The target is Na(+)-translocating NADH-quinone reductase subunit B.

Target sequence: MDIKELKHFVQEKDNFEIRVISHAGSRLYRVDVEDVEGQHHPLTRGGKPMLFRALDDVYAELKRAGVHRAYLVQWVAHDEAIGREPNYQSPLTSRMPLVF

Starting nanobody, numbered sequentially rather than by an antibody scheme: QWQLVESGGGLVQAGGSLRLSCTASGFIFSLLIMGWYRQTAGNEREWVAAIMNNGRTNYADSVKGRFTISRDNAKNTVYLQMNSLKPEDTAVYYCAAFPTSDQPGDPFHFYWGQGTPVTVSS

Folding the sequences together gives this model.
Amino acid sequence: MDIKELKHFVQEKDNFEIRVISHAGSRLYRVDVEDVEGQHHPLTRGGKPMLFRALDDVYAELKRAGVHRAYLVQWVAHDEAIGREPNYQSPLTSRMPLVF
Amino acid sequence: QWQLVESGGGLVQAGGSLRLSCTASGFIFSLLIMGWYRQTAGNEREWVAAIMNNGRTNYADSVKGRFTISRDNAKNTVYLQMNSLKPEDTAVYYCAAFPTSDQPGDPFHFYWGQGTPVTVSS
């Protein structure tokens, strides 16, 4: 979804989760939105996933959609190298609630 | 070499208070997001509180109103003030750090302390 779709989505305020995914191997951040059905939607621009090199740039973009909270999820370099997705549901994950 | 060192854990009676400290070295502390997590035997680590590099805070519902996270950037230290302790607060408490930008340490990695045990007796 793009930033305009995210803004509309957030205004409905149903059960969803916004995740900032820290890619340790690729050294970048991506944003993922999990909807009420458990489907994952990357934040995109021009149909392509947005890539961020700094967390402050992620905050600035999310604020444009009225988003001030997310979860920071770490995708460790080993898992990224072998293509294993992070466990988004695990409380033991390197998951940190962000407030910005 | 980075280091996170927790202290202040121990045995306390229900209704009592403890203050946990975590001192960070090898980081630019003002650029860290700091958090506290806890773990009971046989369970996964759970988030307790977070404090952003800008000082904004957030708490798990189970501790809101009882626990306060704070930071002292001059001392490279984050604190967890735990009041009105309950037996269910018994756990090993872990300090966590996440670097936000250019600094010693990988800005794409969570850093963990060794943990400090807290026991709340009834």
């Amino acid at each position: 979804m793009d930033i305009k779709e995210l803004k509309h989505f957030v205004q409905e305020k149903d059960n969803f989760e916004i995740r900032v995914i820290s890619h340790a191997g690729s050294r970048l951040y991506r944003v993922d939105v999990e909807d009420v059905e458990g489907q994952h939607h990357p934040l995109t621009r021009g149909g392509k996933p947005m890539l961020f090199r700094a967390l402050d740039d992620v905050y600035a973009e999310l604020k444009r959609a009225g988003v001030h909270r997310a979860y920071l999820v770490q995708w460790v370099a080993h898992d990224e190298a072998i293509g294993r997705e992070p466990n988004y549901q695990s409380p033991l994950t390197s998951r940190m609630p962000l407030v910005f | 070499q980075w280091q996170l060192v927790e202290s202040g854990g121990g045995l306390v009676q229900a209704g009592g208070s403890l203050r946990l400290s975590c001192t960070a070295s090898g980081f630019i502390f003002s650029l860290l997001i700091m958090g506290w997590y806890r773990q009971t035997a046989g369970n996964e680590r759970e988030w307790v509180a977070a404090i952003m590099n800008n000082g904004r805070t957030n708490y798990a519902d189970s501790v809101k109103g009882r626990f306060t996270i704070s930071r002292d950037n001059a001392k490279n230290t984050v604190y967890l003030q735990m009041n009105s302790l309950k037996p269910e607060d018994t756990a090993v408490y872990y300090c966590a750090a996440f670097p936000t930008s250019d600094q010693p340490g990988d800005p794409f990695h969570f850093y963990w302390g060794q943990g400090t045990p807290v026991t709340v007796s009834s």

All structures and effects on binding are a computational model's best guesses, and none has been measured.

The first variant combines Met52Phe in the binder's CDR2 with Phe98Arg in CDR3. The starting design, which serves as the parent sequence, has no reliable placement on the target, so neither old residue has known partners. In this variant, the binder's predicted hold on the target is weaker. Its placement is also uncertain, and the effect of the new ring cannot be separated from that of the new charge. Neither substitution is kept.

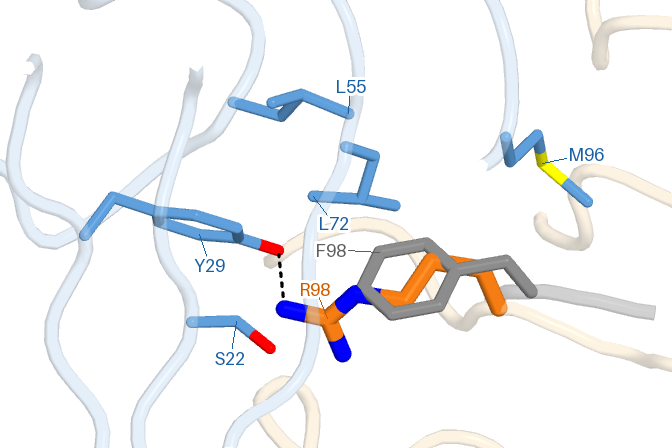
Phe98Arg is shown with target Ser22, Tyr29 and Leu72, with the old side chain in gray, the new one in orange and target residues in blue. Throughout, dashed lines are the polar contacts of just the one model drawn; only those that persist from model to model count as bonds in the text.

Ile33Val shortens a branched CDR1 side chain, of unknown contacts, by one carbon. The variant probably binds about as strongly in the model, and the parent sequence stands. No dependable pose emerges, but valine preserves the branching and hydrophobicity of isoleucine, which may be enough here.

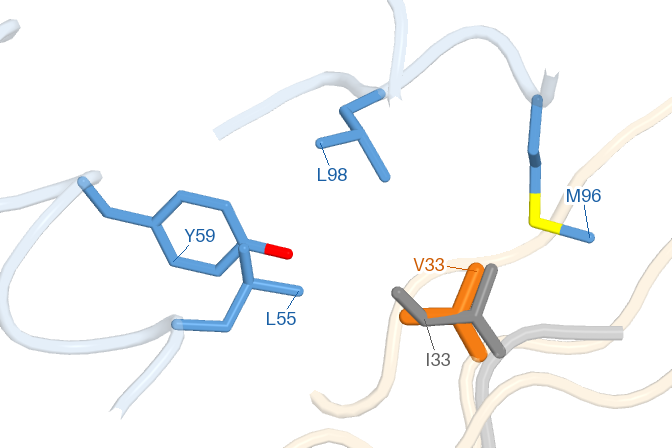
Ile33Val is shown with target Leu55, Tyr59, Met96 and Leu98.

His109Pro and Phe110Trp alter adjacent CDR3 residues whose partners are undefined. With both in place, the binder is predicted to bind the target worse, and the pair is dropped. The complex remains unresolved. Proline restricts the backbone and tryptophan needs more room than phenylalanine, so either could disturb the loop.

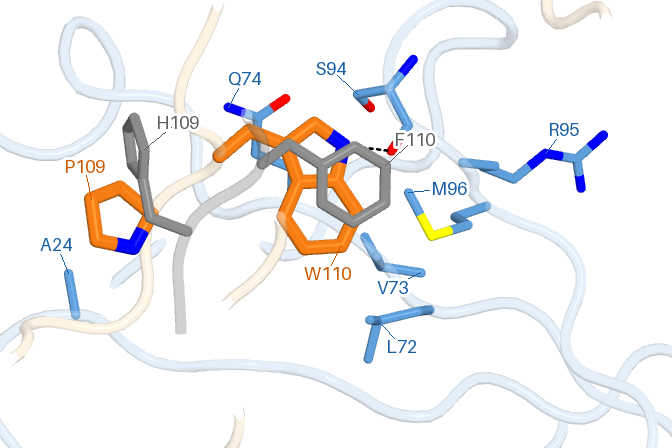
His109Pro and Phe110Trp are shown with target Ala24, Gln74, Ser94, Arg95 and Met96.

Asn58Trp replaces a small CDR2 amide, again without assignable contacts, with the largest aromatic side chain. The modelled complex is likely looser than that of the parent sequence, so Asn58 stays. Added bulk or altered hydrogen bonding could be responsible, but there is no trustworthy pose to decide between them.

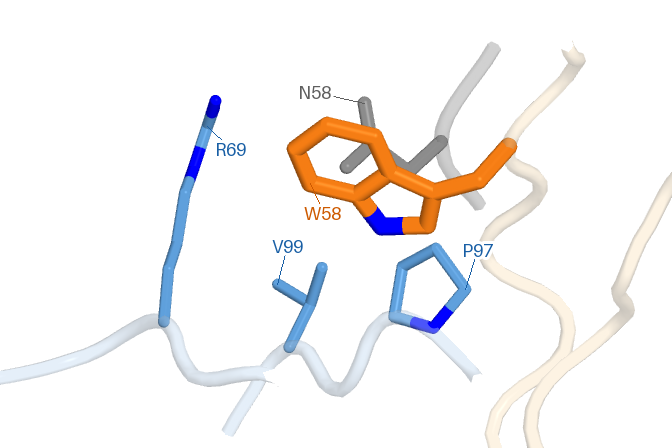
Asn58Trp is shown with target Arg69, Pro97 and Val99.

Ile33Asn returns to the CDR1 isoleucine, its partners still unknown, with a polar residue of similar size. The substitution is predicted to weaken the interaction and is set aside. The variant cannot be placed with confidence, but the contrast with valine suggests that hydrophobic character matters more at position 33 than exact length.

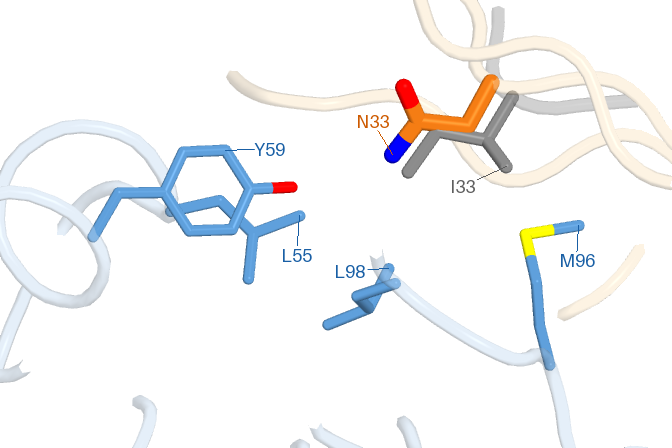
Ile33Asn is shown with target Leu55, Tyr59, Met96 and Leu98.

Gly35Asp adds a carboxylate at the end of CDR1, where the parent sequence has neither a side chain nor an established contact. The binder's computed hold on the target is weaker, and glycine is retained. The binding geometry stays uncertain, leaving both size and charge as possible causes.

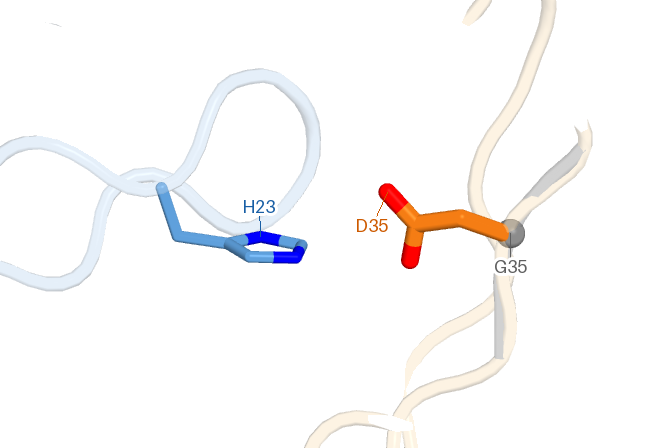
Gly35Asp is shown with target His23, the old binder being laid onto the new pose.

Gly35Arg gives the same glycine position a long, positively charged side chain. This variant probably binds less strongly, according to the model, and is also discarded. It has no settled pose either. Since both charges are disfavored, the position may have little room for a side chain or little tolerance for charge of either sign.

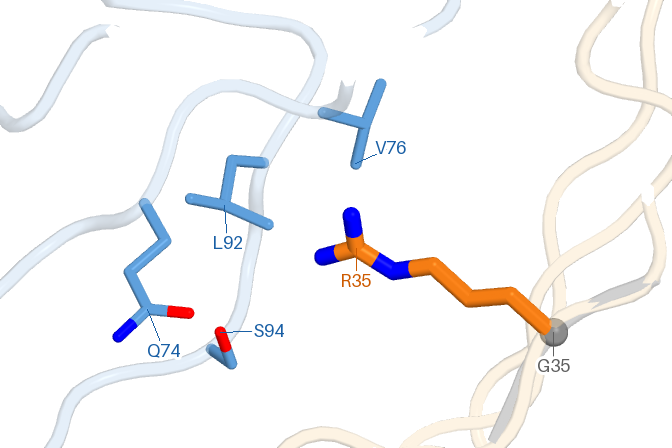
Gly35Arg is shown with target Gln74, Val76, Leu92 and Ser94, the old binder being laid onto the new pose.

Asp106Gln exchanges a CDR3 carboxylate, with no defined partner, for a longer, neutral amide. With glutamine in place, the binder is expected to bind the target better, and this variant becomes the parent sequence. The complex now has a credible pose, in which Gln106 only grazes target Arg27. That contact does not explain the gain, particularly as an arginine would ordinarily welcome a nearby acid. An indirect effect on the shape of CDR3 is possible.

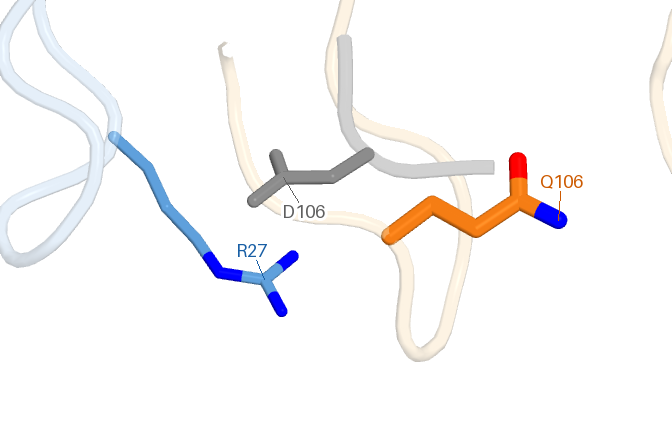
Asp106Gln is shown with target Arg27.

Phe98Ser removes a CDR3 ring that rests against target Ser22, Tyr29 and Leu72. The modelled complex is likely about as tight as before, and the parent sequence keeps Phe98. Serine makes only a glancing contact with target Leu72. The lost packing carries no evident cost in this background, a reminder that a side chain can touch several residues without being indispensable.

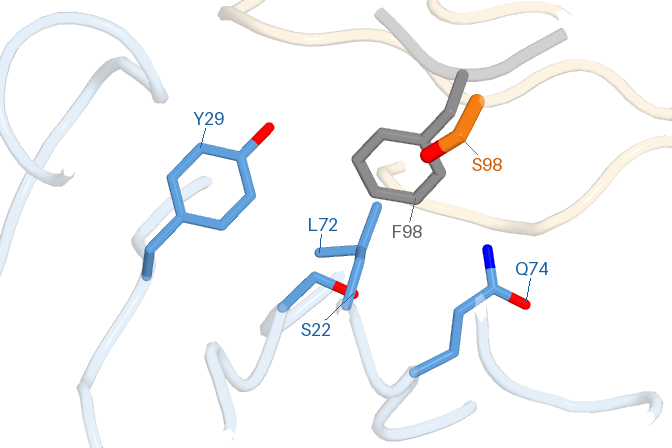
Phe98Ser is shown with target Ser22, Tyr29, Leu72 and Gln74.

Ser101Thr and Phe108Leu come together in CDR3. In the parent sequence, Ser101 lies against target Ala54, while Phe108 covers target Arg27, Leu28, Tyr29 and Arg53. The pair is predicted to strengthen the interaction, and both substitutions are carried forward.

Thr101 keeps the contact with target Ala54 and adds a hydrogen bond to the backbone of target Arg53. Leu108 gives up that arginine but still packs against target residues 27 to 29, and its backbone forms a hydrogen bond to target Ser22. Nearby, binder Phe110 leaves target Leu72 and, along with binder Trp112, meets target Thr93. The loop may seat better with these added hydrogen bonds, although neither substitution can be credited alone.

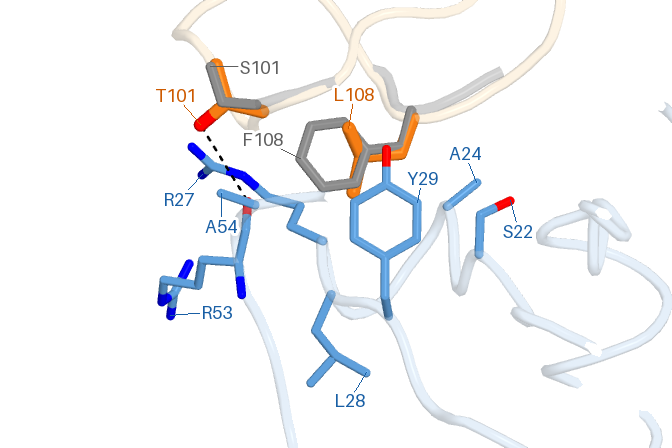
Ser101Thr and Phe108Leu are shown with target Ser22, Arg27, Leu28, Tyr29, Arg53 and Ala54.

Phe98Met puts a flexible thioether in place of the CDR3 ring, which still touches target Ser22, Tyr29 and Leu72. In this variant, the predicted hold on the target is weaker, so phenylalanine remains. Methionine reaches only target Leu72; binder Phe110 returns to that leucine, and both it and binder Trp112 lose target Thr93. Loss of the ring is an incomplete explanation, because serine is tolerated in the earlier background. The cost may lie in the neighboring rearrangement, or the ring may matter more in the altered loop.

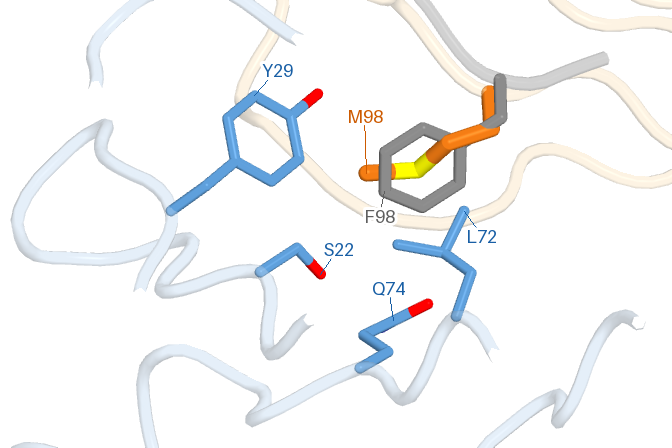
Phe98Met is shown with target Ser22, Tyr29, Leu72 and Gln74.

Thr101Arg replaces the CDR3 threonine that touches target Ala54 and hydrogen bonds to the backbone of target Arg53. The variant probably binds more strongly in the model, and it becomes the parent sequence. Arg101 retains the alanine contact but loses the hydrogen bond, while binder Phe98 gains packing against target Gln74. The threonine's bond therefore appears dispensable. Arginine forms no salt bridge, and the contacts give no clear account of its advantage, though a small adjustment of the loop may contribute.

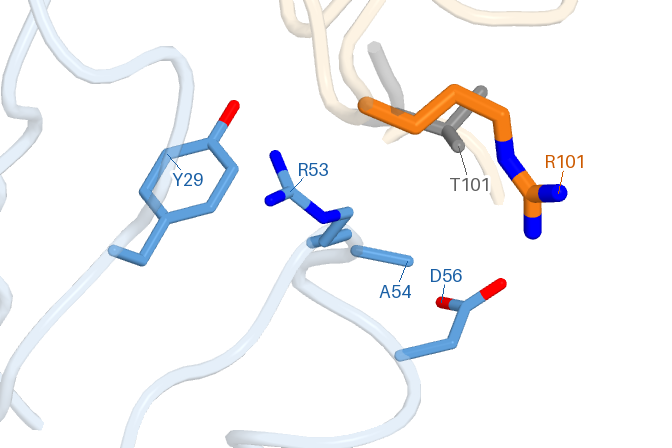
Thr101Arg is shown with target Tyr29, Arg53, Ala54 and Asp56.

Phe110Leu alters a CDR3 residue whose ring lies against target Gln74, Ser94, Arg95 and Met96, and whose backbone hydrogen bonds to that glutamine. With leucine in place, the binder is predicted to bind worse, and the substitution is not kept. The backbone bond survives, but the side chain packs only against target Ser94. Binder Met52 also loses target Val99, binder Phe98 loses target Gln74, and binder Asp102 loses its backbone bond to target Arg53. A broad, flat ring seems to bridge two target segments that leucine cannot span, perhaps steadying the rest of the interface.

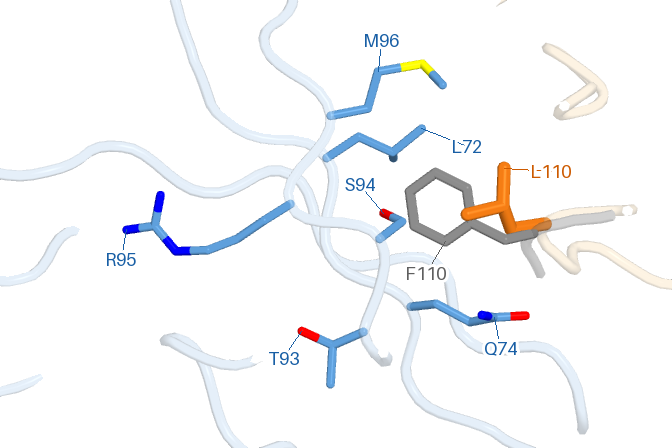
Phe110Leu is shown with target Gln74, Ser94, Arg95 and Met96.

Pro99Gln changes a CDR3 proline whose backbone accepts a hydrogen bond from target Tyr29. The modelled complex is likely far looser than that of the parent sequence, and proline stays. Glutamine preserves the hydrogen bond, while binder Phe110 gains target Leu72 and binder Phe98 loses target Gln74. These modest shifts hardly explain so large a penalty. Proline's ring limits backbone rotation, so its role may be to hold CDR3 in a shape ready for binding.

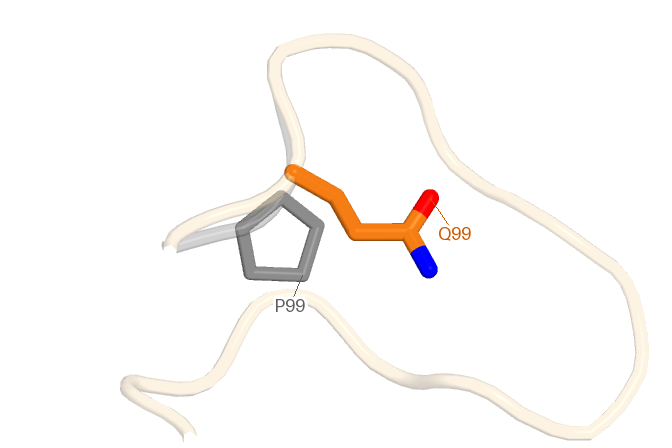
Pro99Gln is shown with no target residue close enough to be drawn.

Met52Ile introduces a branched side chain in CDR2, where methionine contacts target Leu98 and Val99. The substitution strengthens the computed interaction and enters the parent sequence. Ile52 keeps target Leu98 and trades the valine for target Tyr59 and Phe100. In addition, binder Ile33 now meets target Leu98, and binder Asn58 hydrogen bonds to the backbone of target Pro97. The shorter, less flexible isoleucine plausibly fits this aromatic and aliphatic patch more snugly, allowing its neighbors to engage.

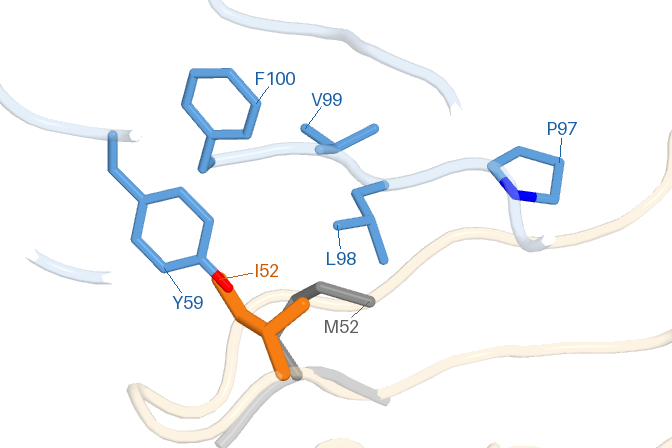
Met52Ile is shown with target Tyr59, Pro97, Leu98, Val99 and Phe100.

Met34Leu exchanges one hydrophobic residue for another at a CDR1 position with no persistent target contact. The binder's predicted hold is essentially unchanged, and Met34 is retained. Leucine merely brushes target Met96. This position usually faces the core of a nanobody, which could explain why a conservative replacement has little effect on recognition.

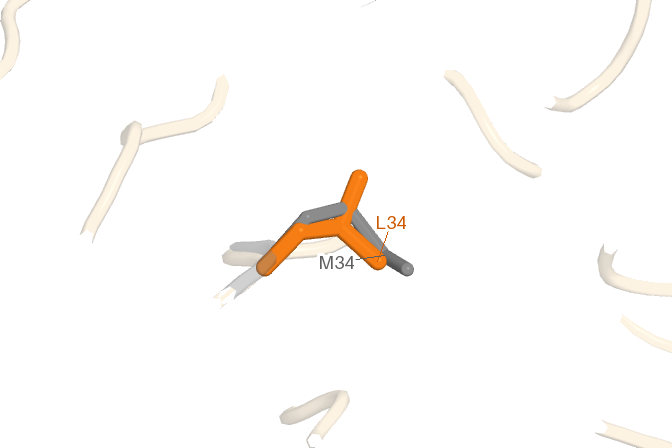
Met34Leu is shown with no target residue near enough to be drawn.

Ala50Val enlarges a CDR2 residue that touches target Met96, and the accompanying Leu108Gly removes the CDR3 side chain lying across target Arg27, Leu28 and Tyr29. The variant probably binds far less strongly, by the model's estimate, and neither substitution is adopted.

Val50 still meets target Met96, and Gly108 keeps the backbone bond to target Ser22, but the leucine's packing is gone. Binder Phe98 shifts from target Gln74 to Leu55, and binder Gln103 and His109 pick up target Arg27 and Ala24, respectively. Binder Asp102 loses its backbone bond to target Arg53, and binder Phe110 loses target Arg95. A more mobile, less well packed CDR3 is a reasonable explanation, though crowding by valine cannot be excluded.

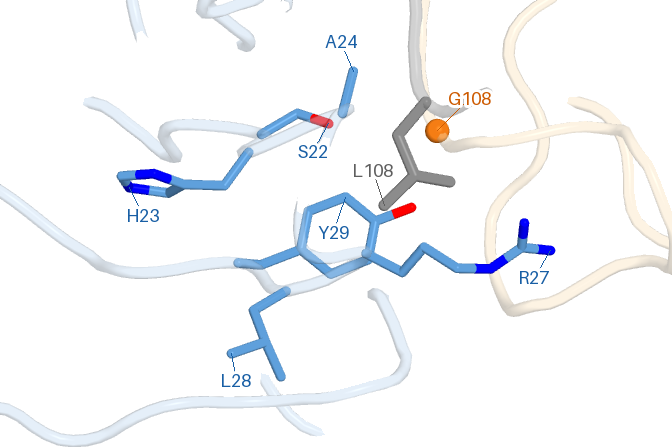
Leu108Gly is shown with target Ser22, Ala24, Arg27, Leu28 and Tyr29.

Asp102Arg and Leu108Pro both fall in CDR3. Asp102 forms salt bridges with target Arg27 and Arg53 and a backbone hydrogen bond with the latter, while Leu108 covers target residues 27 to 29. With both substitutions in place, the binder is expected to bind worse, and the parent sequence stands.

Arg102 keeps the backbone bond and packs against both target arginines, bringing its positive charge close to that of Arg53. Pro108 retains the backbone bond to target Ser22 and touches target Ala24, Arg27 and Tyr29, but no longer Leu28. Binder Gln103 gains a backbone bond to target Arg27. Charge repulsion, proline's altered packing or both could account for the decline.

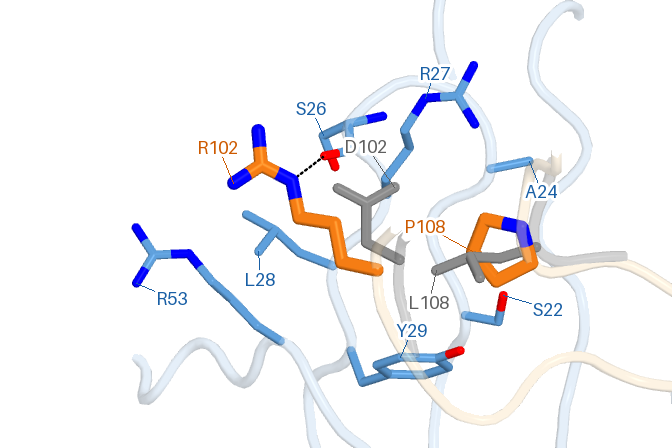
Asp102Arg and Leu108Pro are shown with target Ser22, Ala24, Arg27, Leu28, Tyr29 and Arg53.

Asp102Gly removes the same CDR3 carboxylate from its pairing with target Arg27 and Arg53, this time as a single substitution. The predicted complex is likely about as tight as that of the parent sequence, which keeps aspartate. Glycine scarcely reaches either arginine, and binder Asn58 loses its bond to target Pro97. However, binder Pro107 and His109 now pack against target Ala24, and binder Leu108 forms a hydrogen bond with it, backbone to backbone. These contacts may offset the losses, or the salt bridges may be worth little once the cost of stripping water from their charges is paid.

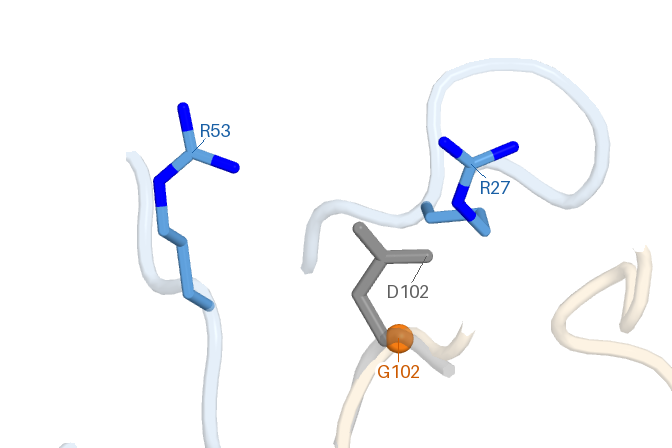
Asp102Gly is shown with target Arg27 and Arg53.

The best design overall carries Met52Ile, Ser101Arg (by way of threonine), Asp106Gln and Phe108Leu. It is predicted to bind far better than the starting nanobody, and its interface is modelled with confidence.

Final sequence: QWQLVESGGGLVQAGGSLRLSCTASGFIFSLLIMGWYRQTAGNEREWVAAIINNGRTNYADSVKGRFTISRDNAKNTVYLQMNSLKPEDTAVYYCAAFPTRDQPGQPLHFYWGQGTPVTVSS

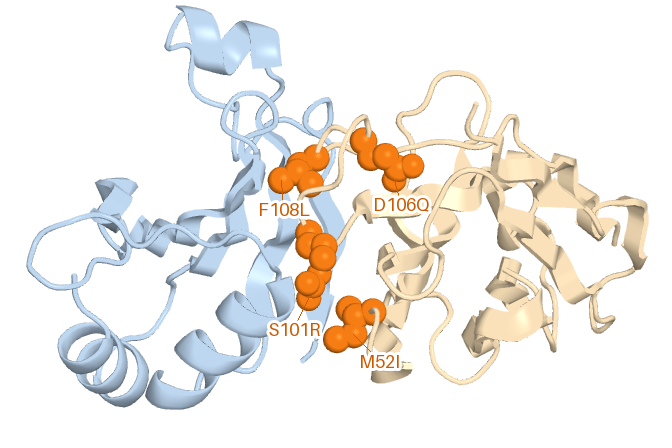
The whole final complex is shown with the target in pale blue, the binder in pale orange and the side chains that differ from the start as orange spheres.

Against this target, the predictions favor a CDR3 that combines backbone hydrogen bonds with well fitted hydrophobic side chains. The backbones of binder residues 99, 100, 102, 108 and 110 bond to target Tyr29, Leu55, Arg53, Ser22 and Gln74, respectively. The clearest preferences are for proline at 99, probably for loop shape, and phenylalanine at 110, spanning target Gln74 and residues 94 to 96. Leucine at 108 appears to suit target residues 27 to 29, although it is only examined in paired substitutions. Arginine is preferred to threonine at 101, and glutamine to aspartate at 106. Phenylalanine is preferred to methionine at 98, though serine is tolerated in an earlier background, and the salt bridges of Asp102 appear replaceable.

Along target residues 95 to 100, the predictions favor compact hydrophobic side chains bordered by hydrogen bonding groups. Isoleucine at binder position 52 fits among target Tyr59, Leu98 and Phe100, with a branched hydrophobic residue at binder position 33 alongside. Binder Tyr37, Arg56 and Asn58 bond to the backbone of this stretch, while binder Asn53 bonds to target Asp56 and Tyr59.

The changes to avoid, on these predictions, are asparagine at binder position 33, a charged residue at 35, tryptophan at 58, leucine at 110 and especially glutamine at 99. Glycine or proline at 108 and a positive charge at 102 also warrant caution, although each appears only together with a second substitution.